Target, bacterial ornithine carbamoyltransferase: MIAAVISLTGHDFIDVADLDRKQLRQILDRAHAIKAGRWSERPLGGRHIAMLFQKPSHRTRVSFEVGIARLGGSTTTLTENDVQLGVRESVSDAARVLDRYVDGVVARLRSHEDLVRLADASEKPVINGLTDRSHPCQVLADLMTIEEVRGDLRAQHVVYIGDGNNIATSLIEASALSGFALTVISPPGHQPPASVLERARSIDSGTHTVALTDDITNLDGATAIYTDVWTSMGQEREQQARRKAFMRYQVNQAVMDMAPNAVFMHCLPAHRGEEVTDEVIDGPRSVVFQQAGNRLYAQMALMSEIFGEGVARAQGAGQ

Starting minibinder: MSKEEIRDALDARHSELWYQYAKAERRSSIPEERGEPDPAIREEVKRIMAQIQEVLRQLDELERQ

The predicted pose of the binder on its target:
């Protein structure tokens, strides 16, 4: 029996939690089908997507550009030197001008608030390529990768070791939607904000729990170990203090040995010798390049749903 | 309407409400250029969540039939 399609047509995608459970499942199923060659429609034919990037990112830029092209669309890229949002013109005015030229925007902005203002002002879909608060497209690829290498998300225990940053935020939201267990291991003072955890509890009616700890040995039953850089862009003055705070949280072979069934995950680029050792990231349990490759398929699935036609529903929802 | 048709309609309504909730929630946490977030947005968030809870209740009831 084929499950009913839930429309995403015309939606923005700013955070993982913008999706409900069925929409997330639908995107992941489409991503697997695209990768397997079982789905090859080109719903972006004749469509033009602006790629608005305040920060360089070859992986995000290339994966979206290639993915949009494979879906039949075209891209135009605007970099930091091309656009100075909030300096030369307001974010709202920039959004309204872009609406005249393009059918959607993929944006990688420093400020999550600026991205939300862009999306609020635009009448076209806005997709979050990365902000200081969330990295939702990466986590879509991560879920796809976990499904490929481990199976049903509901049976998984993901352990994230590191700074309570934008990746951690998006993993927390994904955990609430997908039902995998999540443990976040961070040094004191570096945990995810309480508001992120509160929002995640509202996603699954208060029944889902993310475990927080500062104990790196809390790895029982882990099926994935995920880490990220200790110092994000804009935190360079904090680097020495962060290195001291995080040095006992490096993912090395001893950590992986305590979780013998876990794969190793990282959103890249890695700072080798800091959050992860060469032995681990280059080791046989590392799936980091599979994660990177799945950005293409997860993002194609997302874009195809946003720009594809929705499935009409029978009347009667209002009873 | 069949049970399946009712479920599909409720699922579609849930997804639309969820999207509207996410939009309103994002706006409710961002200060307006002139100061505090608009209190009307906070009330809209509460109203949408109440509608979501009602749809979820109806889905639960449908599955028990």
């Amino acid at each position: 029996m084929i499950a009913a399609v839930i429309s995403l047509t015309g939606h923005d995608f700013i955070d993982v939690a913008d999706l409900d459970r069925k929409q997330l499942r639908q995107i992941l199923d489409r991503a697997h089908a695209i990768k397997a060659g079982r789905w090859s429609e080109r719903p972006l034919g004749g469509r033009h997507i602006a790629m608005l990037f305040q920060k360089p990112s070859h992986r995000t830029r290339v994966s979206f550009e290639v993915g949009i092209a494979r879906l039949g669309g075209s891209t135009t890229t605007l970099t930091e030197n091309d656009v100075q949002l909030g300096v030369r013109e307001s974010v709202s005015d920039a959004a309204r001008v872009l609406d005249r030229y393009v059918d959607g925007v993929v944006a990688r902005l420093r400020s999550h608030e600026d991205l939300v203002r862009l999306a609020d002002a635009s009448e076209k879909p806005v997709i979050n390529g990365l902000t200081d608060r969330s990295h939702p497209c990466q986590v879509l690829a991560d879920l796809m990768t976990i499904e490929e290498v481990r199976g049903d998300l509901r049976a998984q225990h993901v352990v994230y070791i590191g700074d309570g940053n934008n990746i951690a935020t998006s993993l927390i939201e994904a955990s609430a939607l997908s039902g995998f267990a999540l443990t976040v291991i961070s040094p004191p003072g570096h945990q995810p904000p309480a508001s992120v955890l509160e929002r995640a509890r509202s996603i699954d009616s208060g029944t889902h729990t993310v475990a927080l700890t500062d104990d790196i040995t809390n790895l029982d039953g882990a099926t994935a170990i995920y880490t990220d850089v200790w110092t994000s862009m804009g935190q360079e003055r904090e680097q020495q203090a962060r290195r001291k705070a995080f040095m006992r949280y490096q993912v090395n072979q001893a950590v992986m040995d305590m979780a013998p069934n876990a794969v190793f995950m990282h959103c890249l680029p890695a700072h080798r010798g800091e959050e992860v050792t060469d032995e681990v990231i280059d080791g046989p349990r590392s799936v980091v390049f599979q994660q990177a490759g799945n950005r293409l398929y997860a993002q194609m699935a997302l874009m195809s749903e946003i720009f594809g036609e929705g499935v009409a529903r029978a009347q009667g929802a209002g009873q | 309407m069949s049970k399946e048709e009712i479920r599909d309609a409720l699922d579609a309504r849930h997804s639309e409400l969820w999207y509207q909730y996410a939009k309103a929630e994002r706006r409710s946490s961002i200060p307006e250029e002139r100061g505090e977030p608009d209190p009307a947005i906070r009330e809209e968030v509460k109203r949408i969540m109440a509608q979501i809870q009602e749809v979820l209740r109806q889905l639960d009831e449908l599955e028990r039939q």

All structures described here, and all gains, losses and neutral effects, were computed rather than measured.

## Variant 1

The S15N+Y19Q+R27K variant was predicted to interact far more weakly than the starting design. Binder Ser15 had hydrogen-bonded to target Asp20, Tyr19 had engaged target His11 and the Asp12 backbone, and Arg27 had paired with target Asp120. The variant could not be placed reliably, so the loss of the aromatic ring was only one possible cause.

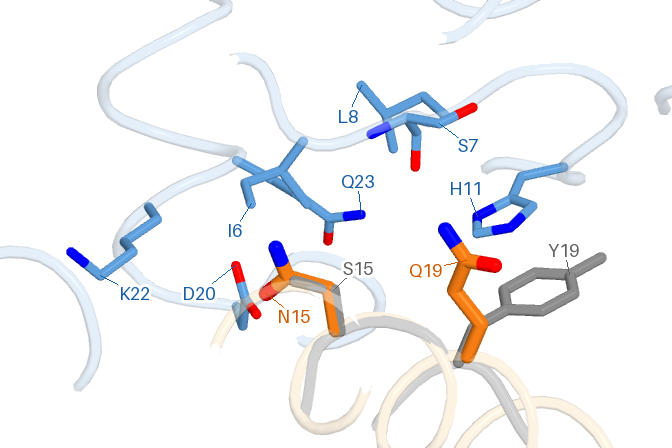
Y19Q and S15N on the earlier pose (old side chains gray, new orange), near target His11, Asp20 and Gln23 (blue). In every panel, a dashed line is a polar contact in that particular model; the text follows the consensus of the predictions, so the two can differ.

## Variant 2

With R26S+R27N, predicted affinity fell far below that of the starting design. Binder Arg26 had lain against target Ile14 and Val116 and formed a salt bridge with Asp18, while binder Arg27 had bridged to target Asp120. No dependable complex emerged; short, neutral side chains probably served this acidic surface poorly.

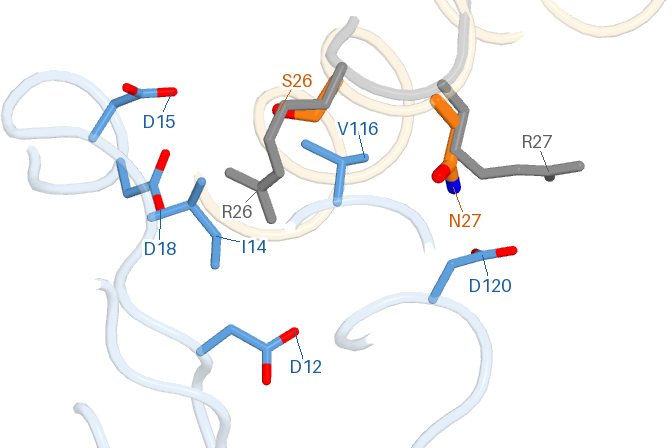
R26S and R27N on the earlier pose, with target Ile14, Asp18, Val116 and Asp120.

## Variant 3

Next to the starting design, D8F+E16V+L56M was predicted to bind worse. Binder Phe8, like the aspartate before it, only grazed target Ala4, Val16 lost a marginal contact with target His11, and Met56 on the second helix brushed target Ser205. The binder shifted and gained contacts with target Ile6 and Ser92, leaving the decline without a clear explanation.

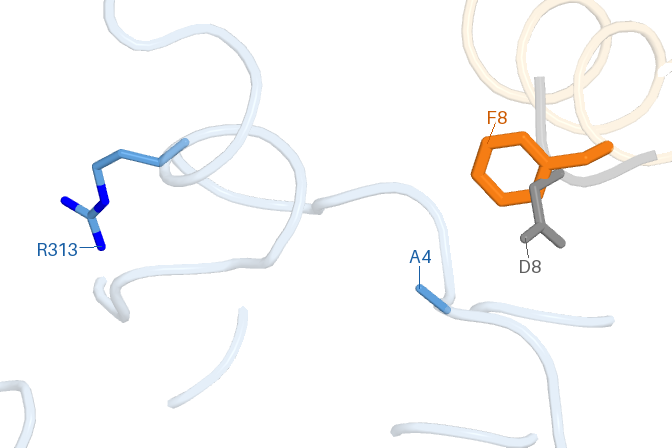
D8F with target Ala4 and Arg313.

## Variant 4

For D11N+S15A+Y21W, the predicted outcome was a gain of affinity over the starting design, and all three mutations were carried forward. Binder Asn11 replaced a salt bridge to target Lys22 with a hydrogen bond, and Ala15 gave up the bond to target Asp20 but stayed against Gln23. Where binder Tyr21 had skimmed target Ser202, Trp21 rested on both Ser202 and Ile203. The larger ring may have outweighed the polar losses, although its effect was not isolated.

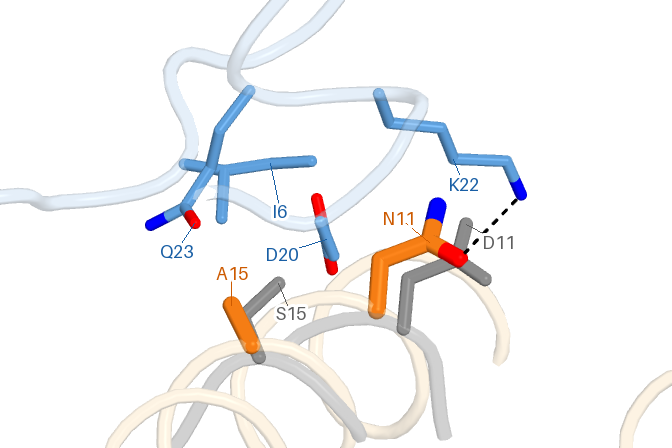
D11N and S15A with target Asp20, Lys22 and Gln23.

## Variant 5

D8P+A22I produced much weaker predicted binding than the best design so far. Binder Asp8 had contacted target Ala4, and Ala22 had sat against target Asp18; the variant's placement was uncertain. Proline may have disrupted the first helix, or isoleucine may have crowded a space suited to alanine.

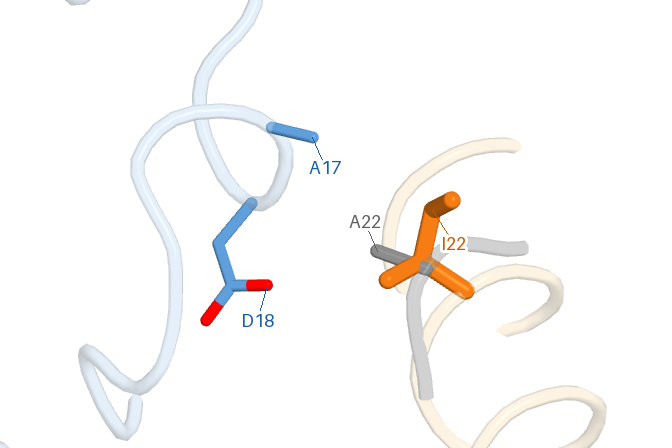
A22I with target Ala17 and Asp18.

## Variant 6

W18I+W21F+E25Q gave a far worse predicted binder than the best design so far. Binder Trp18 had hydrogen-bonded to the backbone of target Ala17 and Leu19 and nestled against Leu19, Asp20 and Ile203. Isoleucine, which has no side-chain donor, kept only the Asp20 contact. Binder Phe21 lost target Ile203 and scarcely reached Ser202, while Gln25 stayed against target Arg199. A regained salt bridge from binder Arg27 to target Asp120 apparently did not compensate.

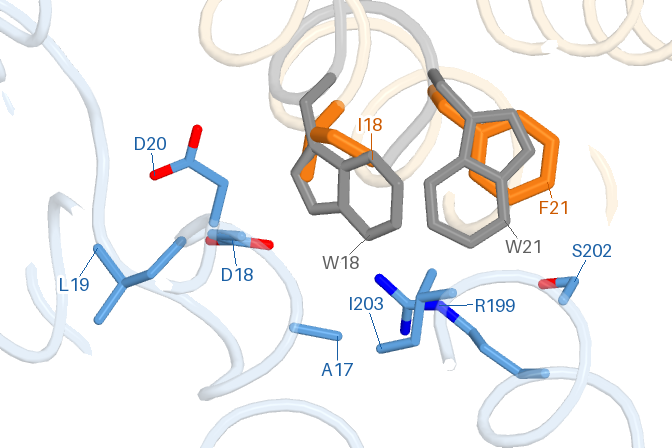
W18I and W21F with target Ala17, Leu19, Asp20, Ser202 and Ile203.

## Variant 7

The modelled interaction of N11R+Y19L+A22T lost much of its strength against the best design so far. Binder Asn11 had hydrogen-bonded to target Lys22 and Tyr19 to target Asp12, with Ala22 beside target Asp18. No trustworthy arrangement was found, but charge repulsion near the lysine, loss of the tyrosine's bonds and crowding by threonine were all plausible.

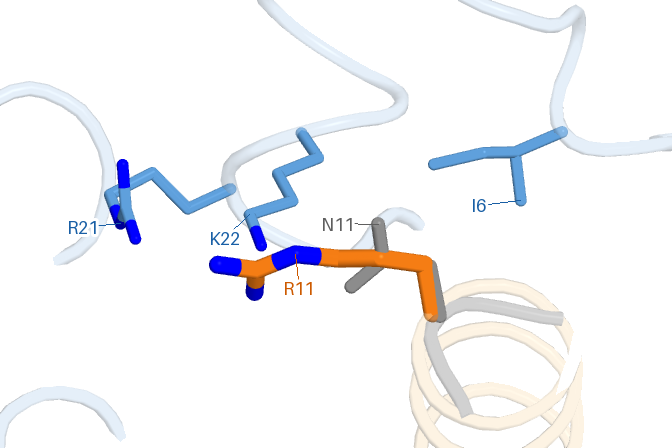
N11R on the earlier pose, with target Ile6, Arg21 and Lys22.

## Variant 8

With A15E+I30P, computed affinity decreased sharply relative to the best design so far. Binder Ala15 had touched target Gln23, and Ile30 target Val116. The new contacts could not be assigned, though glutamate might have been repelled by target Asp20, and proline might have distorted the helix.

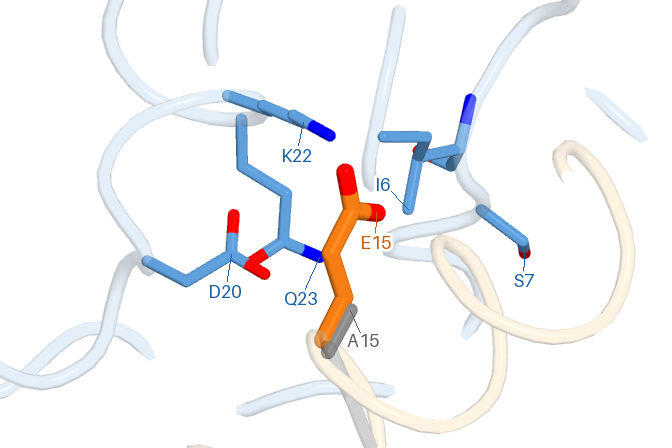
A15E on the earlier pose, with target Asp20, Lys22 and Gln23.

## Variant 9

Compared with the best design so far, R27Q+I30T was expected to bind far worse. Binder Arg27 had been only loosely in contact with target Asp120, while Ile30 had leaned on target Val116. The variant had no well-defined binding mode, perhaps because it removed both a complementary charge and hydrophobic surface.

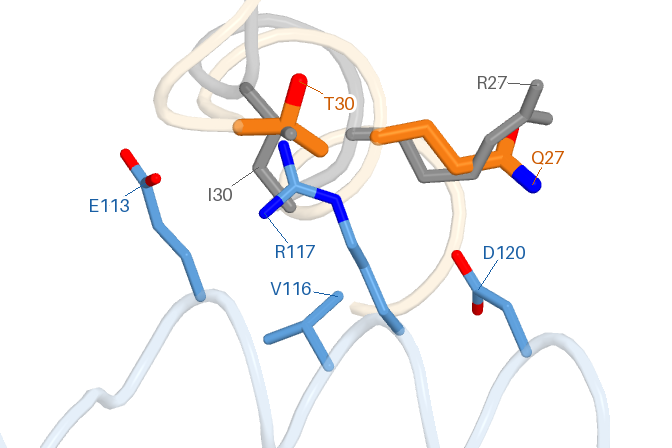
I30T and R27Q on the earlier pose, with target Glu113, Val116 and Asp120.

## Variant 10

For E4Y+Y19E+P31D, the prediction was a large loss of affinity from the best design so far. Binder Glu4 had grazed target Met1, Tyr19 had engaged target His11 and Asp12, and the Pro31 backbone had hydrogen-bonded to target Arg117. The resulting geometry was unreliable, but exchanging a ring for a carboxylate beside target Asp12 seemed a likely liability.

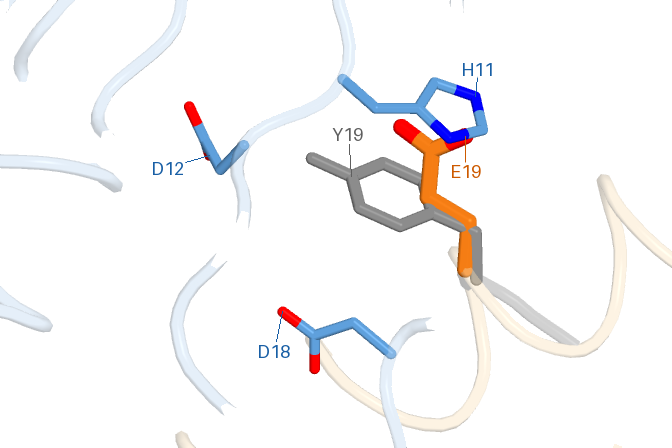
Y19E on the earlier pose, with target His11, Asp12 and Asp18.

## Variant 11

N11M+A12L+R27E led to far weaker modelled binding than the best design so far. Binder Asn11 had hydrogen-bonded to target Lys22, while Ala12 and Arg27 had lightly touched target Ile6 and Asp120, respectively. No convincing complex was obtained. Methionine probably could not replace the hydrogen bond, and glutamate may have repelled the aspartate.

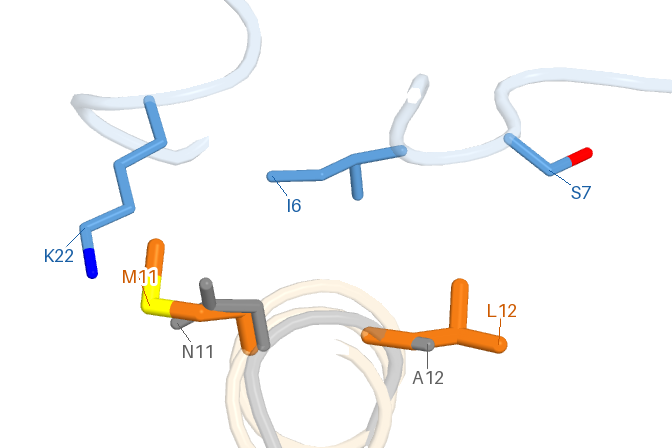
N11M and A12L on the earlier pose, with target Ile6, Ser7 and Lys22.

## Variant 12

D8N+W18H+E25D yielded a better predicted binder than the best design so far, and these mutations were retained. Binder His18, which like tryptophan offers a ring NH, preserved the hydrogen bonds to the backbone of target Ala17 and Leu19. Binder Asp25 formed a salt bridge with target Arg199 that the longer glutamate had not made, a possible source of the gain. Binder Asn8 remained against target Ala4, while Asn11 lost its hydrogen bond to target Lys22.

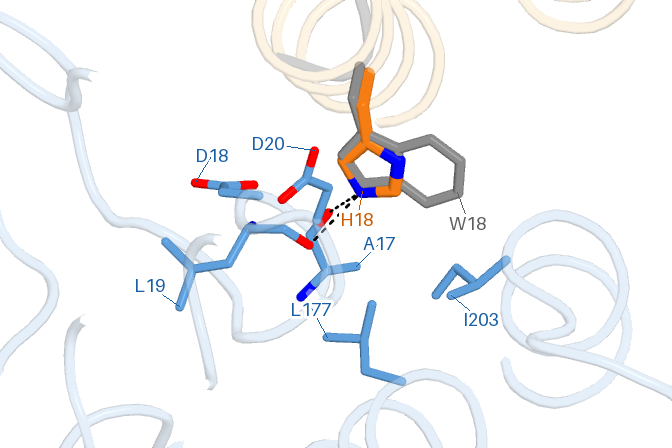
W18H with target Ala17, Leu19, Asp20 and Ile203.

## Variant 13

The I30L+Q53K variant kept the predicted interaction strength of the best design so far and was not adopted. Binder Leu30 retained isoleucine's contacts with target Glu113 and Val116 and added Arg117, suggesting that either aliphatic side chain fitted. Position 53, on the binder's second helix, stayed out of the interface. Binder Arg27 regained its salt bridge to target Asp120 without net benefit.

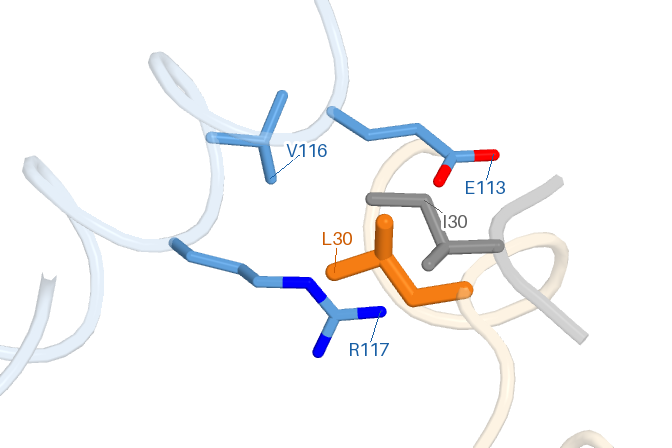
I30L with target Glu113, Val116 and Arg117.

## Variant 14

With E4Q+E32R, computed affinity matched that of the best design so far, which stayed in place. Binder Gln4 just reached target Met1, where glutamate had made no lasting contact, and position 32 made none before or after. The salt bridge from binder Arg27 to target Asp120 appeared here too.

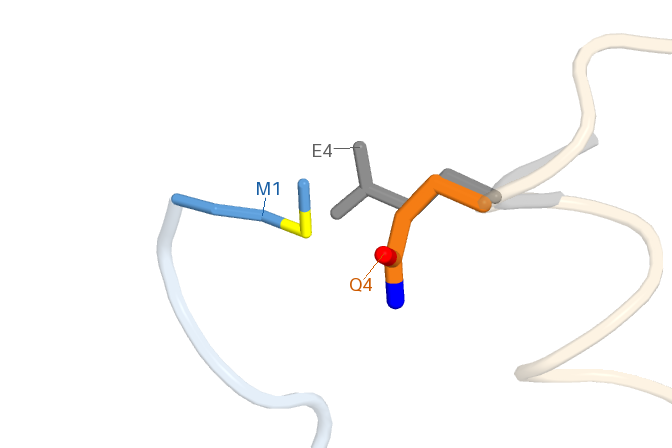
E4Q with target Met1.

## Variant 15

Next to the best design so far, E4Q+S29T was predicted to bind better, and both mutations were kept. Binder Gln4 now settled against target Met1, and Thr29 added a glancing contact with target Ser195 to serine's with Arg133. Elsewhere, binder Glu33 gained a salt bridge to target Arg133 and a hydrogen bond to Ser195, and binder Arg34 paired with target Glu113. Binder Ala15 and Ala22 lost their contacts with target Gln23 and Asp18. Because E4Q had brought no gain alongside E32R, threonine may have helped by repositioning its neighbours, although it was not tested alone.

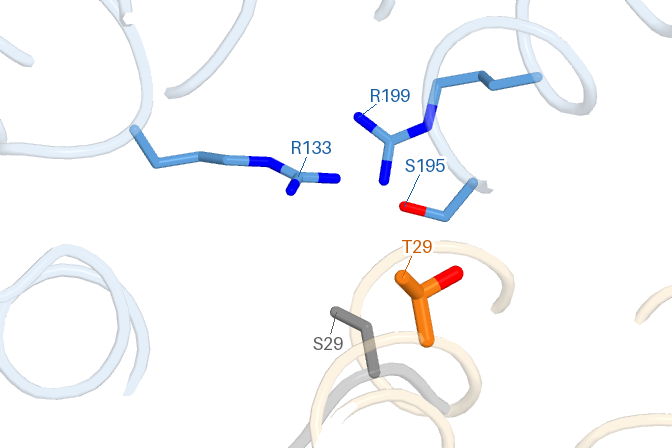
S29T with target Arg133, Ser195 and Arg199.

## Final design and target preferences

Variant 15 was the best overall, with far stronger predicted binding than the starting design and a confidently modelled interface. It carried E4Q+D8N+D11N+S15A+W18H+Y21W+E25D+S29T.

Final sequence: MSKQEIRNALNARHAELHYQWAKADRRSTIPEERGEPDPAIREEVKRIMAQIQEVLRQLDELERQ

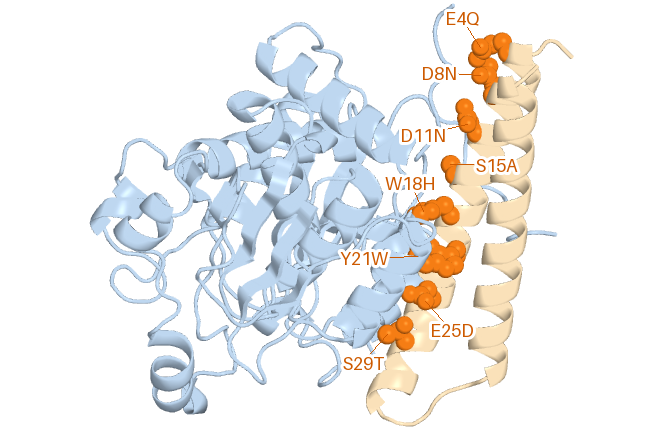
The whole final complex, with the target pale blue, the binder pale orange and side chains that differ from the start as orange spheres.

The predictions favored an interface carried by the binder's first helix, with aromatic residues at its centre: a ring donor at position 18 for the backbone of target Ala17 and Leu19, tyrosine at 19 for target His11 and Asp12, and tryptophan at 21 for target Arg199, Ser202 and Ile203. Complementary polar groups surrounded them. Binder His14 met target Asp20; binder Arg26, Arg27 and Arg34 faced target Asp15, Asp18, Asp120 and Glu113; and binder Asp25 and Glu33 paired with target Arg199 and Arg133. Small residues at binder positions 15 and 22, and isoleucine or leucine at 30, were also favored.

The predictions argued against new prolines in this helix, non-aromatic residues at 18 or 19, larger residues at 15 or 22, and replacement of binder Arg26 or Arg27. Since every variant combined mutations, these preferences for individual positions remained inferences.